Researcher: Our target is the bacterial acetolactate synthase small subunit. The two sequences are these.
Target: MRHVLVALVQDEPGMLARMGNLFARRGYNVESFTAGASELPGVTRITIVVEGSSTALDQIAKQFRKLVGSVKVADVTADTNQLAHEMLLVKVGVSAKTRQEVVNLADLFKARIVDVSTTTLMLEATGEPDKLDKLLDVLRPFGIKEQARTGAVFMSRGPKVLNQRQIVASDRKYLAE
Starting minibinder: MSARQAEFALADALADADLGGRRDYVLAFRRYGPNDAVLQLFRPDGSWIMRRFKDGRVTRRER

Here is the predicted structure of the unmutated complex.
């Protein structure tokens, strides 16, 4: 069964190493792991997608909550109000005959061309996993030379927040950027 | 408990990130299959590092 955890942890020496060792020692099937800065200074937001039992997930969540500097750990697997968003980089083979067709497909999926050569185009795309899957499907006939996907970042729609602080209206300009 | 090669690679990459002292990056890991995974690190200046772990091989790309 697929489970999704979202965590806020303080940036402390050894924090990421301890998390990595937890995954390695326990044999959890990590499908994706995304980490980056959060809205709280010195606090990292982490999204983890794991394949495993509910018992294994409970154990991961408990171990994360015991980490020094752990701020919040939430199992959001059953939350149907979550938005999942990924970033994709893909390098596609092109020729003089096919280049414009790939450019048109990029436009249809609102993907950005971020690098151009005589034989390749590199596209950057963001969106829900299904959108990115469809983009890869339509690009496959041209030859996918290289790809990388970040895995999804999960966040609740609407006013609910993970750290239980309320977002005030004056902060909406940060959300627009 | 034995971990798959990609989980060990994730643990090693997270340890490397800690030793580098980097706090303003995005780290992403995604599995495509039992022996196929990608780890990426993105920096604020737009540069990135990618490692692909496939069938016991590791390849690295940078920009």
């Amino acid at each position: 069964m697929r489970h999704v955890l979202v965590a806020l942890v303080q940036d402390e020496p050894g924090m990421l190493a301890r998390m990595g060792n937890l995954f390695a020692r326990r044999g959890y099937n990590v499908e994706s792991f995304t980490a980056g800065a959060s809205e709280l200074p010195g606090v990292t937001r982490i999204t983890i997608v794991v394949e495993g039992s509910s018992t294994a997930l409970d154990q991961i969540a408990k171990q994360f909550r015991k980490l020094v500097g752990s701020v919040k750990v939430a199992d959001v697997t059953a939350d149907t109000n979550q938005l999942a968003h990924e970033m994709l980089l893909v390098k596609v083979g092109v020729s003089a005959k096919t280049r414009q067709e790939v450019v048109n497909l990029a436009d249809l999926f609102k993907a950005r061309i971020v690098d151009v050569s005589t034989t390749t185009l590199m596209l950057e795309a963001t969106g829900e996993p299904d959108k990115l899957d469809k983009l890869l499907d339509v690009l496959r006939p041209f030859g996918i030379k290289e790809q990388a996907r970040t895995g999804a970042v999960f966040m609740s729609r609407g006013p609910k927040v993970l750290n239980q602080r309320q977002i005030v209206a004056s902060d909406r300009k940060y959300l627009a950027e | 408990m034995s971990a798959r090669q990609a989980e060990f690679a994730l643990a090693d990459a997270l340890a490397d990130a800690d030793l580098g002292g980097r706090r303003d990056y995005v780290l992403a890991f995604r599995r495509y299959g039992p022996n196929d995974a990608v780890l990426q690190l993105f920096r604020p200046d737009g540069s990135w590092i990618m490692r692909r772990f496939k069938d016991g091989r590791v390849t690295r790309r940078e920009r």
Everything here is computed, structures and outcomes alike: we discuss predicted changes in binding, and none has been measured.

Researcher: The first design is E7N + A28T. N7 is on the binder's first helix and T28 on its first strand. What happens?

Modeller: Predicted affinity is higher, so both swaps carry forward into the reference. E7 only grazes the target around A24 and N29. N7 packs against the target's F23, and its side chain hydrogen-bonds to the backbone of F23, R26 and Y28. At 28, alanine and threonine both rest on the target's T150. A likely reason is that the small, neutral amide suits exposed backbone better than a carboxylate does, though the two swaps are not separated.

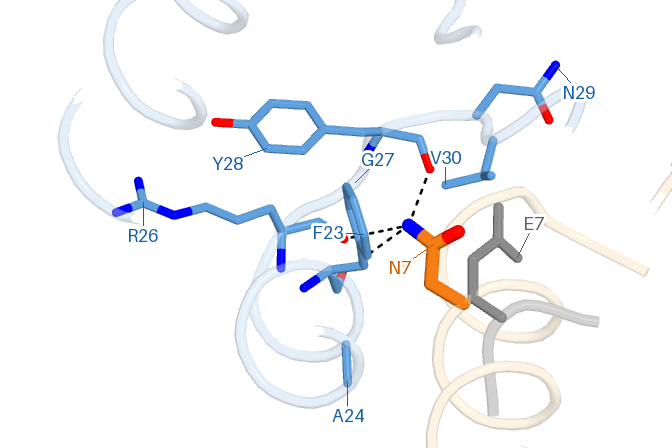
Close-up of E7N, with the old side chain in gray, the new one in orange and the target's residues, including F23, R26 and Y28, in blue. Only one of the repeated predictions is pictured each time, with dashes for its possible hydrogen bonds; the text counts only contacts that most of the models share.

Researcher: Next comes F8E + R23P + F29Y + Q40Y: one helix position, one loop position and two on neighboring strands. Does the reference change?

Modeller: It does, because this design outperforms it in silico, and all four swaps are kept. E8 still touches the target's A24, as F8 did. P23 sits against D11, which R23 only brushed. Y29 keeps its strand pairing with the target's F33 and now also packs on S32 and F33, while Y40 gains a firmer contact with A148. The larger aromatic surface at 40 may help, but four swaps moved together and none can claim the gain.

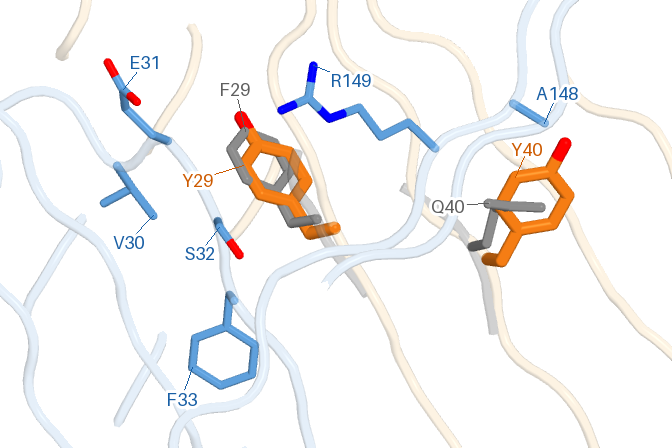
Close-up of F29Y and Q40Y beside the target's V30, S32, F33 and A148.

Researcher: Now A11V + A15L + A17V + L27I. Three enlarge alanines on the helix, and the fourth reshapes a leucine on the first strand. How does it compare?

Modeller: It is expected to be a weaker binder, and the reference stays. V11 still packs on the target's G20 and adds N21, and L15 stays on A17, but V17 has no steady contact. I27 keeps the backbone pairing with the target's A35 yet loses the packing on F33 that L27 provides. Perhaps the branched side chain fills that spot less well; the design cannot say how much the helix swaps matter.

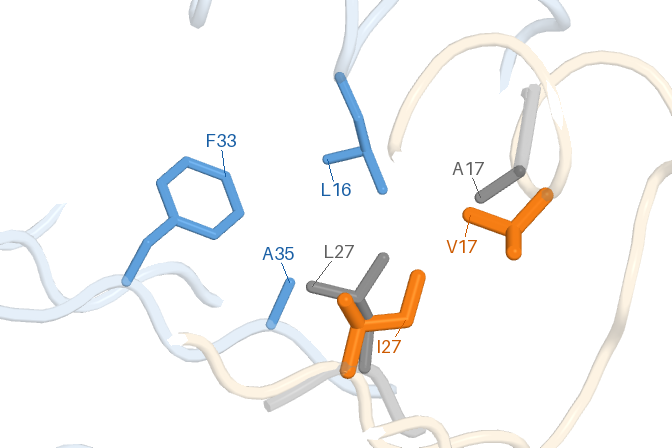
Close-up of L27I and A17V near the target's L16, F33 and A35.

Researcher: What about A3D + Y25F + R61M? These sit near the start of the helix, in the loop before the first strand, and on the last strand.

Modeller: There is essentially no predicted change, so the reference is not replaced. D3 touches the target's G27 and Y28 as well as N29, where A3 met only N29. F25 rests on L16 just as Y25 does, and M61 drops a contact with E146 that was marginal anyway. The tyrosine's hydroxyl has no noted partner on the target, which may be why its removal costs little.

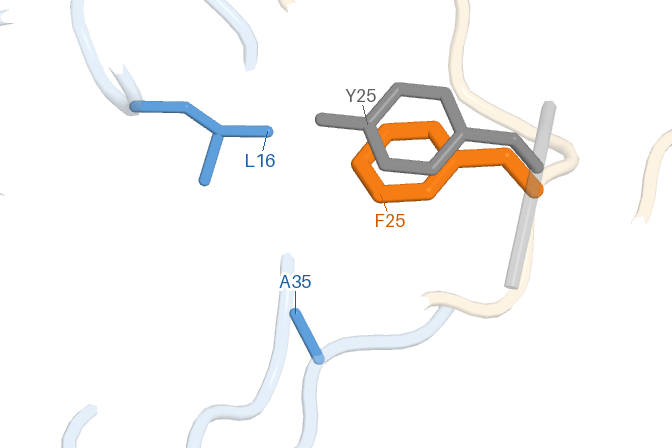
Close-up of Y25F, with the target's L16 and A35 drawn.

Researcher: Then T28V + Y40Q, on adjacent strands. T28 now also hydrogen-bonds to the target, so what does valine do there?

Modeller: The predicted effect is negative, and both swaps are dropped. V28 packs on the target's T34 and T150, but it has no hydroxyl and so loses the side-chain hydrogen bond to the backbone of G151. Q40 makes only slight contact with A148, where Y40 packs properly. That lost hydrogen bond is a plausible cost, though the weaker contact at 40 could contribute just as well.

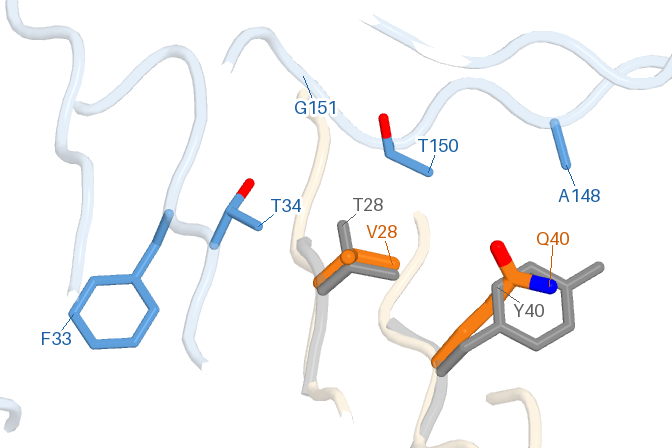
Close-up of T28V and Y40Q near the target's T34, A148, T150 and G151.

Researcher: A11M + L14D + L27M changes two helix positions and one strand position that face the target. Does it hold up?

Modeller: No, predicted affinity is much lower, and the reference stands. The model does not settle on a reliable placement for this complex, so the new contacts cannot be read. In the reference, A11 lies on the target's G20, L14 packs on L16 and F33, and L27 packs on F33. Putting a negative charge at 14, among those greasy residues, is a reasonable suspect, but the swaps are not tested apart.

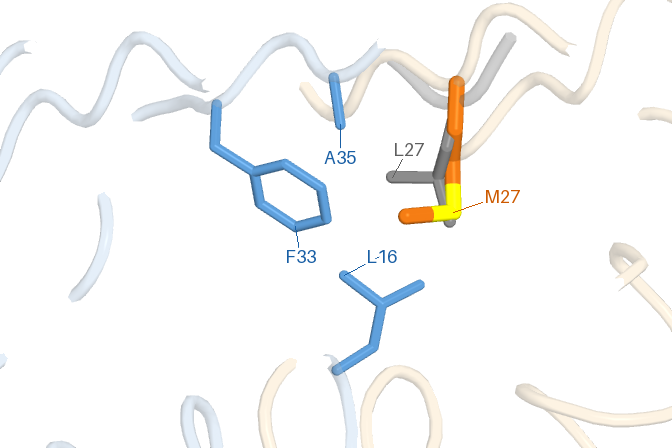
Close-up of L27M, with the target's L16, F33 and A35 drawn.

Researcher: L27M + Y29F + R30M puts three swaps along the first strand. How does that one fare?

Modeller: It underperforms the reference in silico. M27 keeps both the packing on the target's F33 and the pairing with A35. F29 keeps V30 and F33 but gives up S32. The larger change is at 30: R30 forms a salt bridge with the target's E86 and packs on R149, T150 and G151, whereas M30 touches only R149. Methionine has no charge to offer E86, which may explain part of the loss.

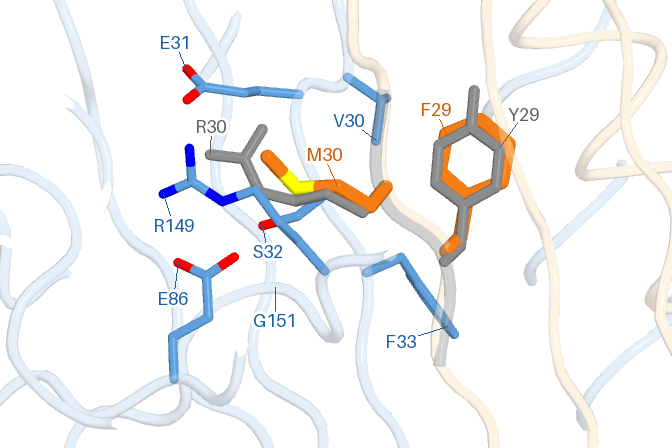
Close-up of R30M and Y29F near the target's S32, F33, E86 and R149.

Researcher: Here is R4S + N7R + T28A + Y29F. It reverts two strand positions to their starting residues and changes two on the helix. What is predicted?

Modeller: A much weaker binder, so none of it is carried forward. Again the predicted placement is too uncertain to read new contacts. What the reference has at stake is clearer: N7's hydrogen bonds to the backbone of the target's F23, R26 and Y28, and T28's to G151. Alanine cannot replace the second of these, and a bulky, charged arginine may not fit where N7 sits. The blame remains shared among four swaps.

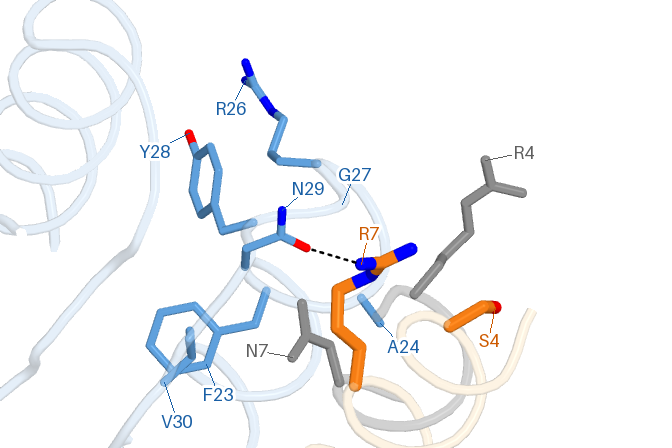
Close-up of N7R and R4S near the target's F23, A24, R26 and Y28.

Researcher: And A3G + A17N + V26T + R30K? The last of these keeps the positive charge.

Modeller: Predicted affinity is lower even so, and the reference remains. K30 holds the salt bridge with the target's E86 and still packs on G151, but it loses R149 and T150. G3 has only a faint contact with Y28, while positions 17 and 26 stay peripheral. D18, unchanged itself, loses its hydrogen bond to the backbone of M15. Lysine's smaller end group may cover less of the target, though that is only one of several differences.

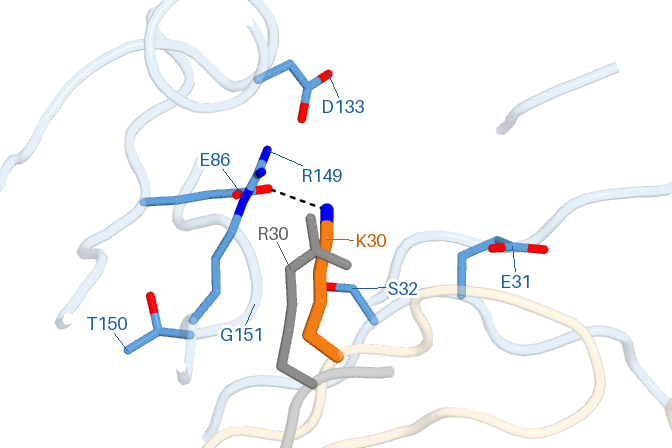
Close-up of R30K, with the target's E86, R149, T150 and G151 drawn.

Researcher: Consider A15F + D18N + L27K + R61V, two swaps on the helix and two on strands. Is it better or worse than the reference?

Modeller: Worse, by prediction. F15 stays on the target's A17. D18 hydrogen-bonds to the backbone of G14, M15 and L16, and N18 keeps none of those bonds, only packing on L16. K27 retains the strand pairing with A35 but trades F33 for L16, and V61 has no steady contact. Losing the aspartate's hydrogen bonds is a likely cost, as is a charge at 27, and the design does not separate them.

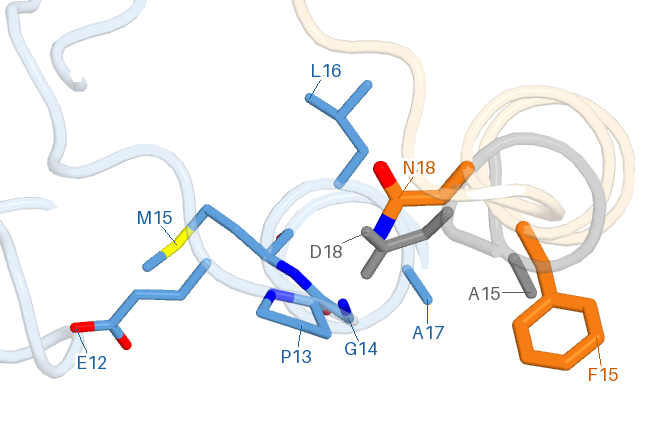
Close-up of D18N and A15F near the target's G14, M15, L16 and A17.

Researcher: L14N + R30K is a smaller test: one helix swap, plus the lysine seen before. What does it show?

Modeller: This design is expected to be a far weaker binder, and it is set aside. The contacts do not explain why. N14 still lies against the target's L16 and F33, and K30 here keeps everything R30 has, including the salt bridge with E86. The inference is that a polar asparagine is a poor match for two greasy neighbors, even while touching them.

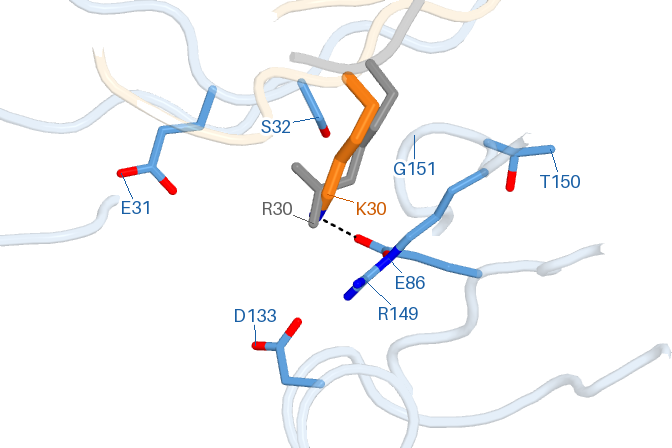
Close-up of R30K in this second pairing, with the target's E86, R149, T150 and G151 drawn.

Researcher: Now G21F + Y25S + V26L, covering the loop after the helix and the start of the first strand. Y25 is the residue resting on L16, so does removing it hurt?

Modeller: Not in this company: predicted affinity is much higher, and all three swaps join the reference. S25 only grazes the target around A35 and G36, but F21 now packs on L16, where G21 had slight contact with D11, E12 and P13. L26 stays peripheral. One aromatic ring may be taking over from another on L16, which alone would not account for so large a gain, and the three swaps are not isolated.

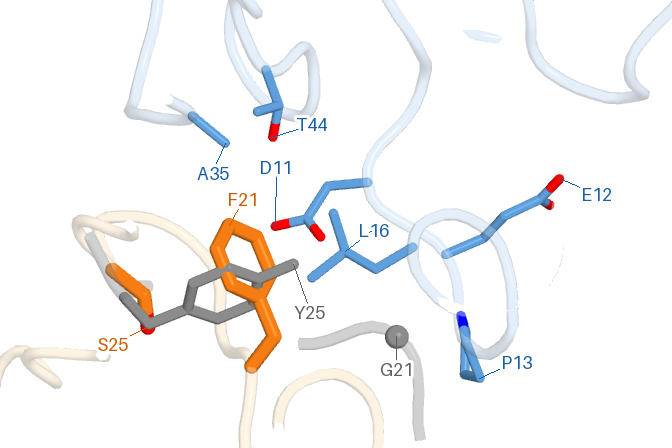
Close-up of Y25S and G21F near the target's L16, P13 and A35.

Researcher: Against that new reference, L10R + P23R + L27F + T28F alters the helix, the loop and two strand positions. What is the result?

Modeller: The predicted effect is strongly negative. L10 packs on the target's F23 and V30, and R10 has no steady contact at all. F27 actually touches more, namely L16, F33 and A35. F28 packs on T34 and T150 but cannot make T28's hydrogen bond to G151. Replacing a greasy residue with a charged one at 10 probably hurts, though the bulky rings may be at fault too.

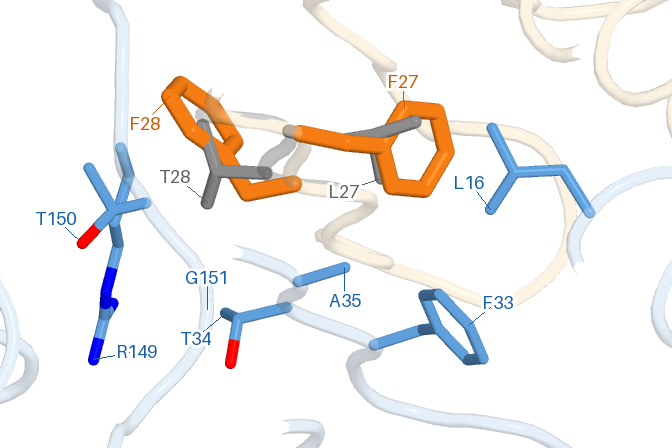
Close-up of L27F and T28F near the target's L16, F33, T34 and T150.

Researcher: N35D + L39A + R43L lies on the second strand and the loop before it. Do these positions matter?

Modeller: Hardly, on this evidence: the design is predicted to be level with the reference, which stays. None of the three has a steady contact with the target before or after the swaps. Being away from the interface is the simplest explanation.

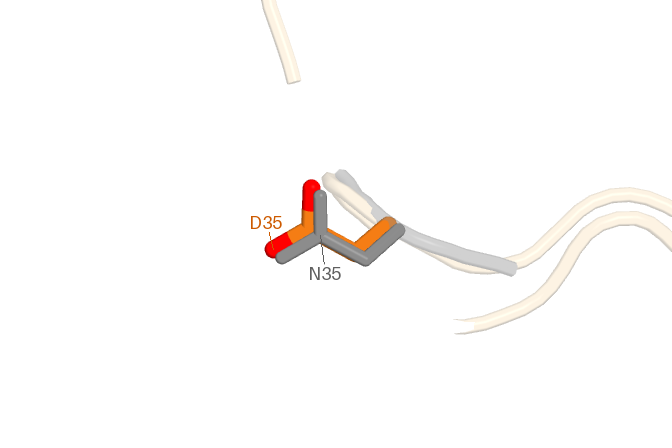
Close-up of N35D, with no target residue near enough to be drawn.

Researcher: What if the arginine at 30 becomes a large aromatic, in A3G + P23T + R30W?

Modeller: The design falls far below the reference in silico. W30 still packs on the target's S32, E86, R149 and G151, but the salt bridge with E86 is gone. T23 gains hydrogen bonds to D11, and G3 loses A3's packing on G27. The missing positive charge is a fair suspect, since contact area at 30 is largely kept.

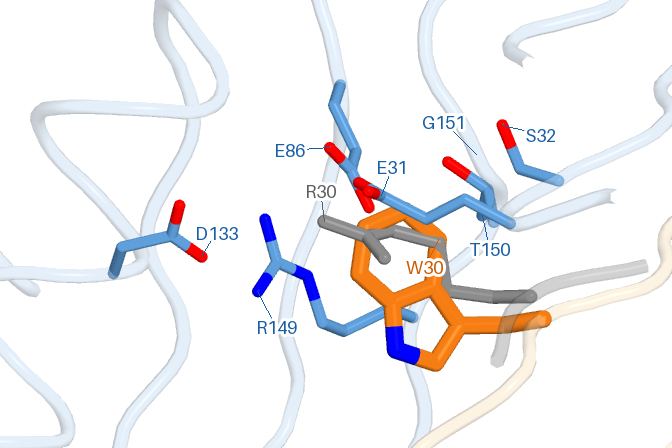
Close-up of R30W near the target's S32, E86, R149 and G151.

Researcher: Last, A3K + R31S, at the start of the helix and on the first strand.

Modeller: It is expected to be a weaker binder, and the reference stands. K3 packs on the target's G27 as A3 does. S31 keeps the strand pairing with E31 but loses R31's hydrogen bond to N29 and its packing there. The shorter side chain probably cannot reach N29, which may account for the drop.

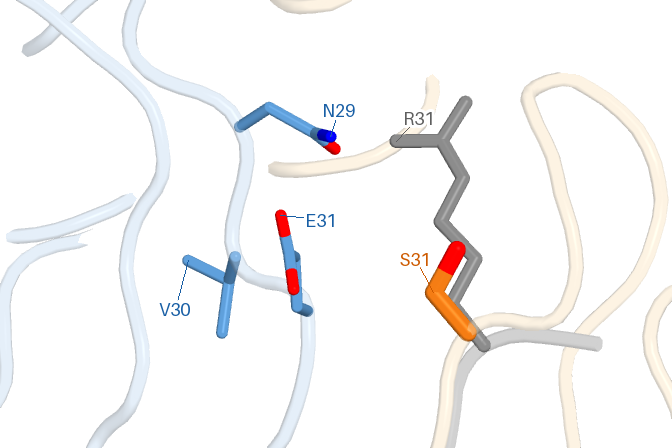
Close-up of R31S near the target's N29, V30 and E31.

Researcher: So which design finishes on top?

Modeller: The one that added G21F + Y25S + V26L to the earlier kept swaps. Its predicted affinity is far higher than the starting design's.
Final design: MSARQANEALADALADADLGFRPDSLLTYRRYGPNDAVLYLFRPDGSWIMRRFKDGRVTRRER

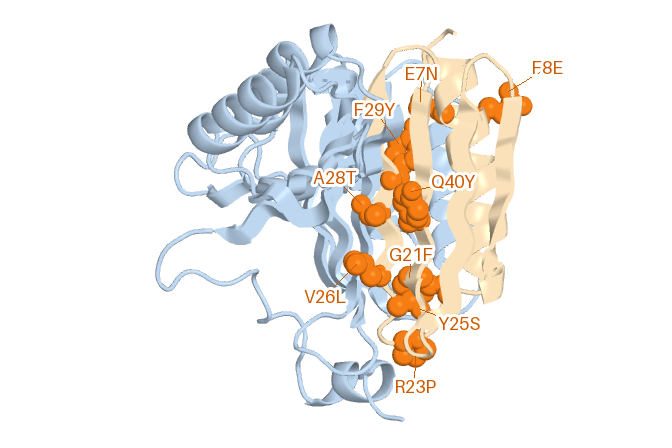
The whole final complex, with the target in pale blue, the binder in pale orange and the side chains that differ from the start as orange spheres.

Researcher: What does this target want from a binder?

Modeller: The predictions favor a first strand that pairs with the target's edge at E31, F33 and A35, beside a helix with a greasy face. On that helix, L10 and L14 meet F23, L16 and F33; every design with a polar or charged residue at either position drops sharply. A small A11 lies on G20, and larger residues there appear only in losing designs. N7 and D18 supply hydrogen bonds to target backbone.

On the strand, leucine is favored at 27, since isoleucine, methionine, lysine and phenylalanine all appear in weaker designs. Threonine suits 28, where it can hydrogen-bond to G151, and tyrosine suits 29. Position 30 wants arginine: a positive charge for E86, plus reach, as lysine also sits in losing designs. R31 is worth keeping for N29. In the loop, an aromatic at 21 looks useful on L16, while 25 tolerates change.

What to avoid is charge in the greasy patch, or giving up the salt bridge and backbone hydrogen bonds for bulk. Most swaps were tested in groups, so these are preferences, not proofs.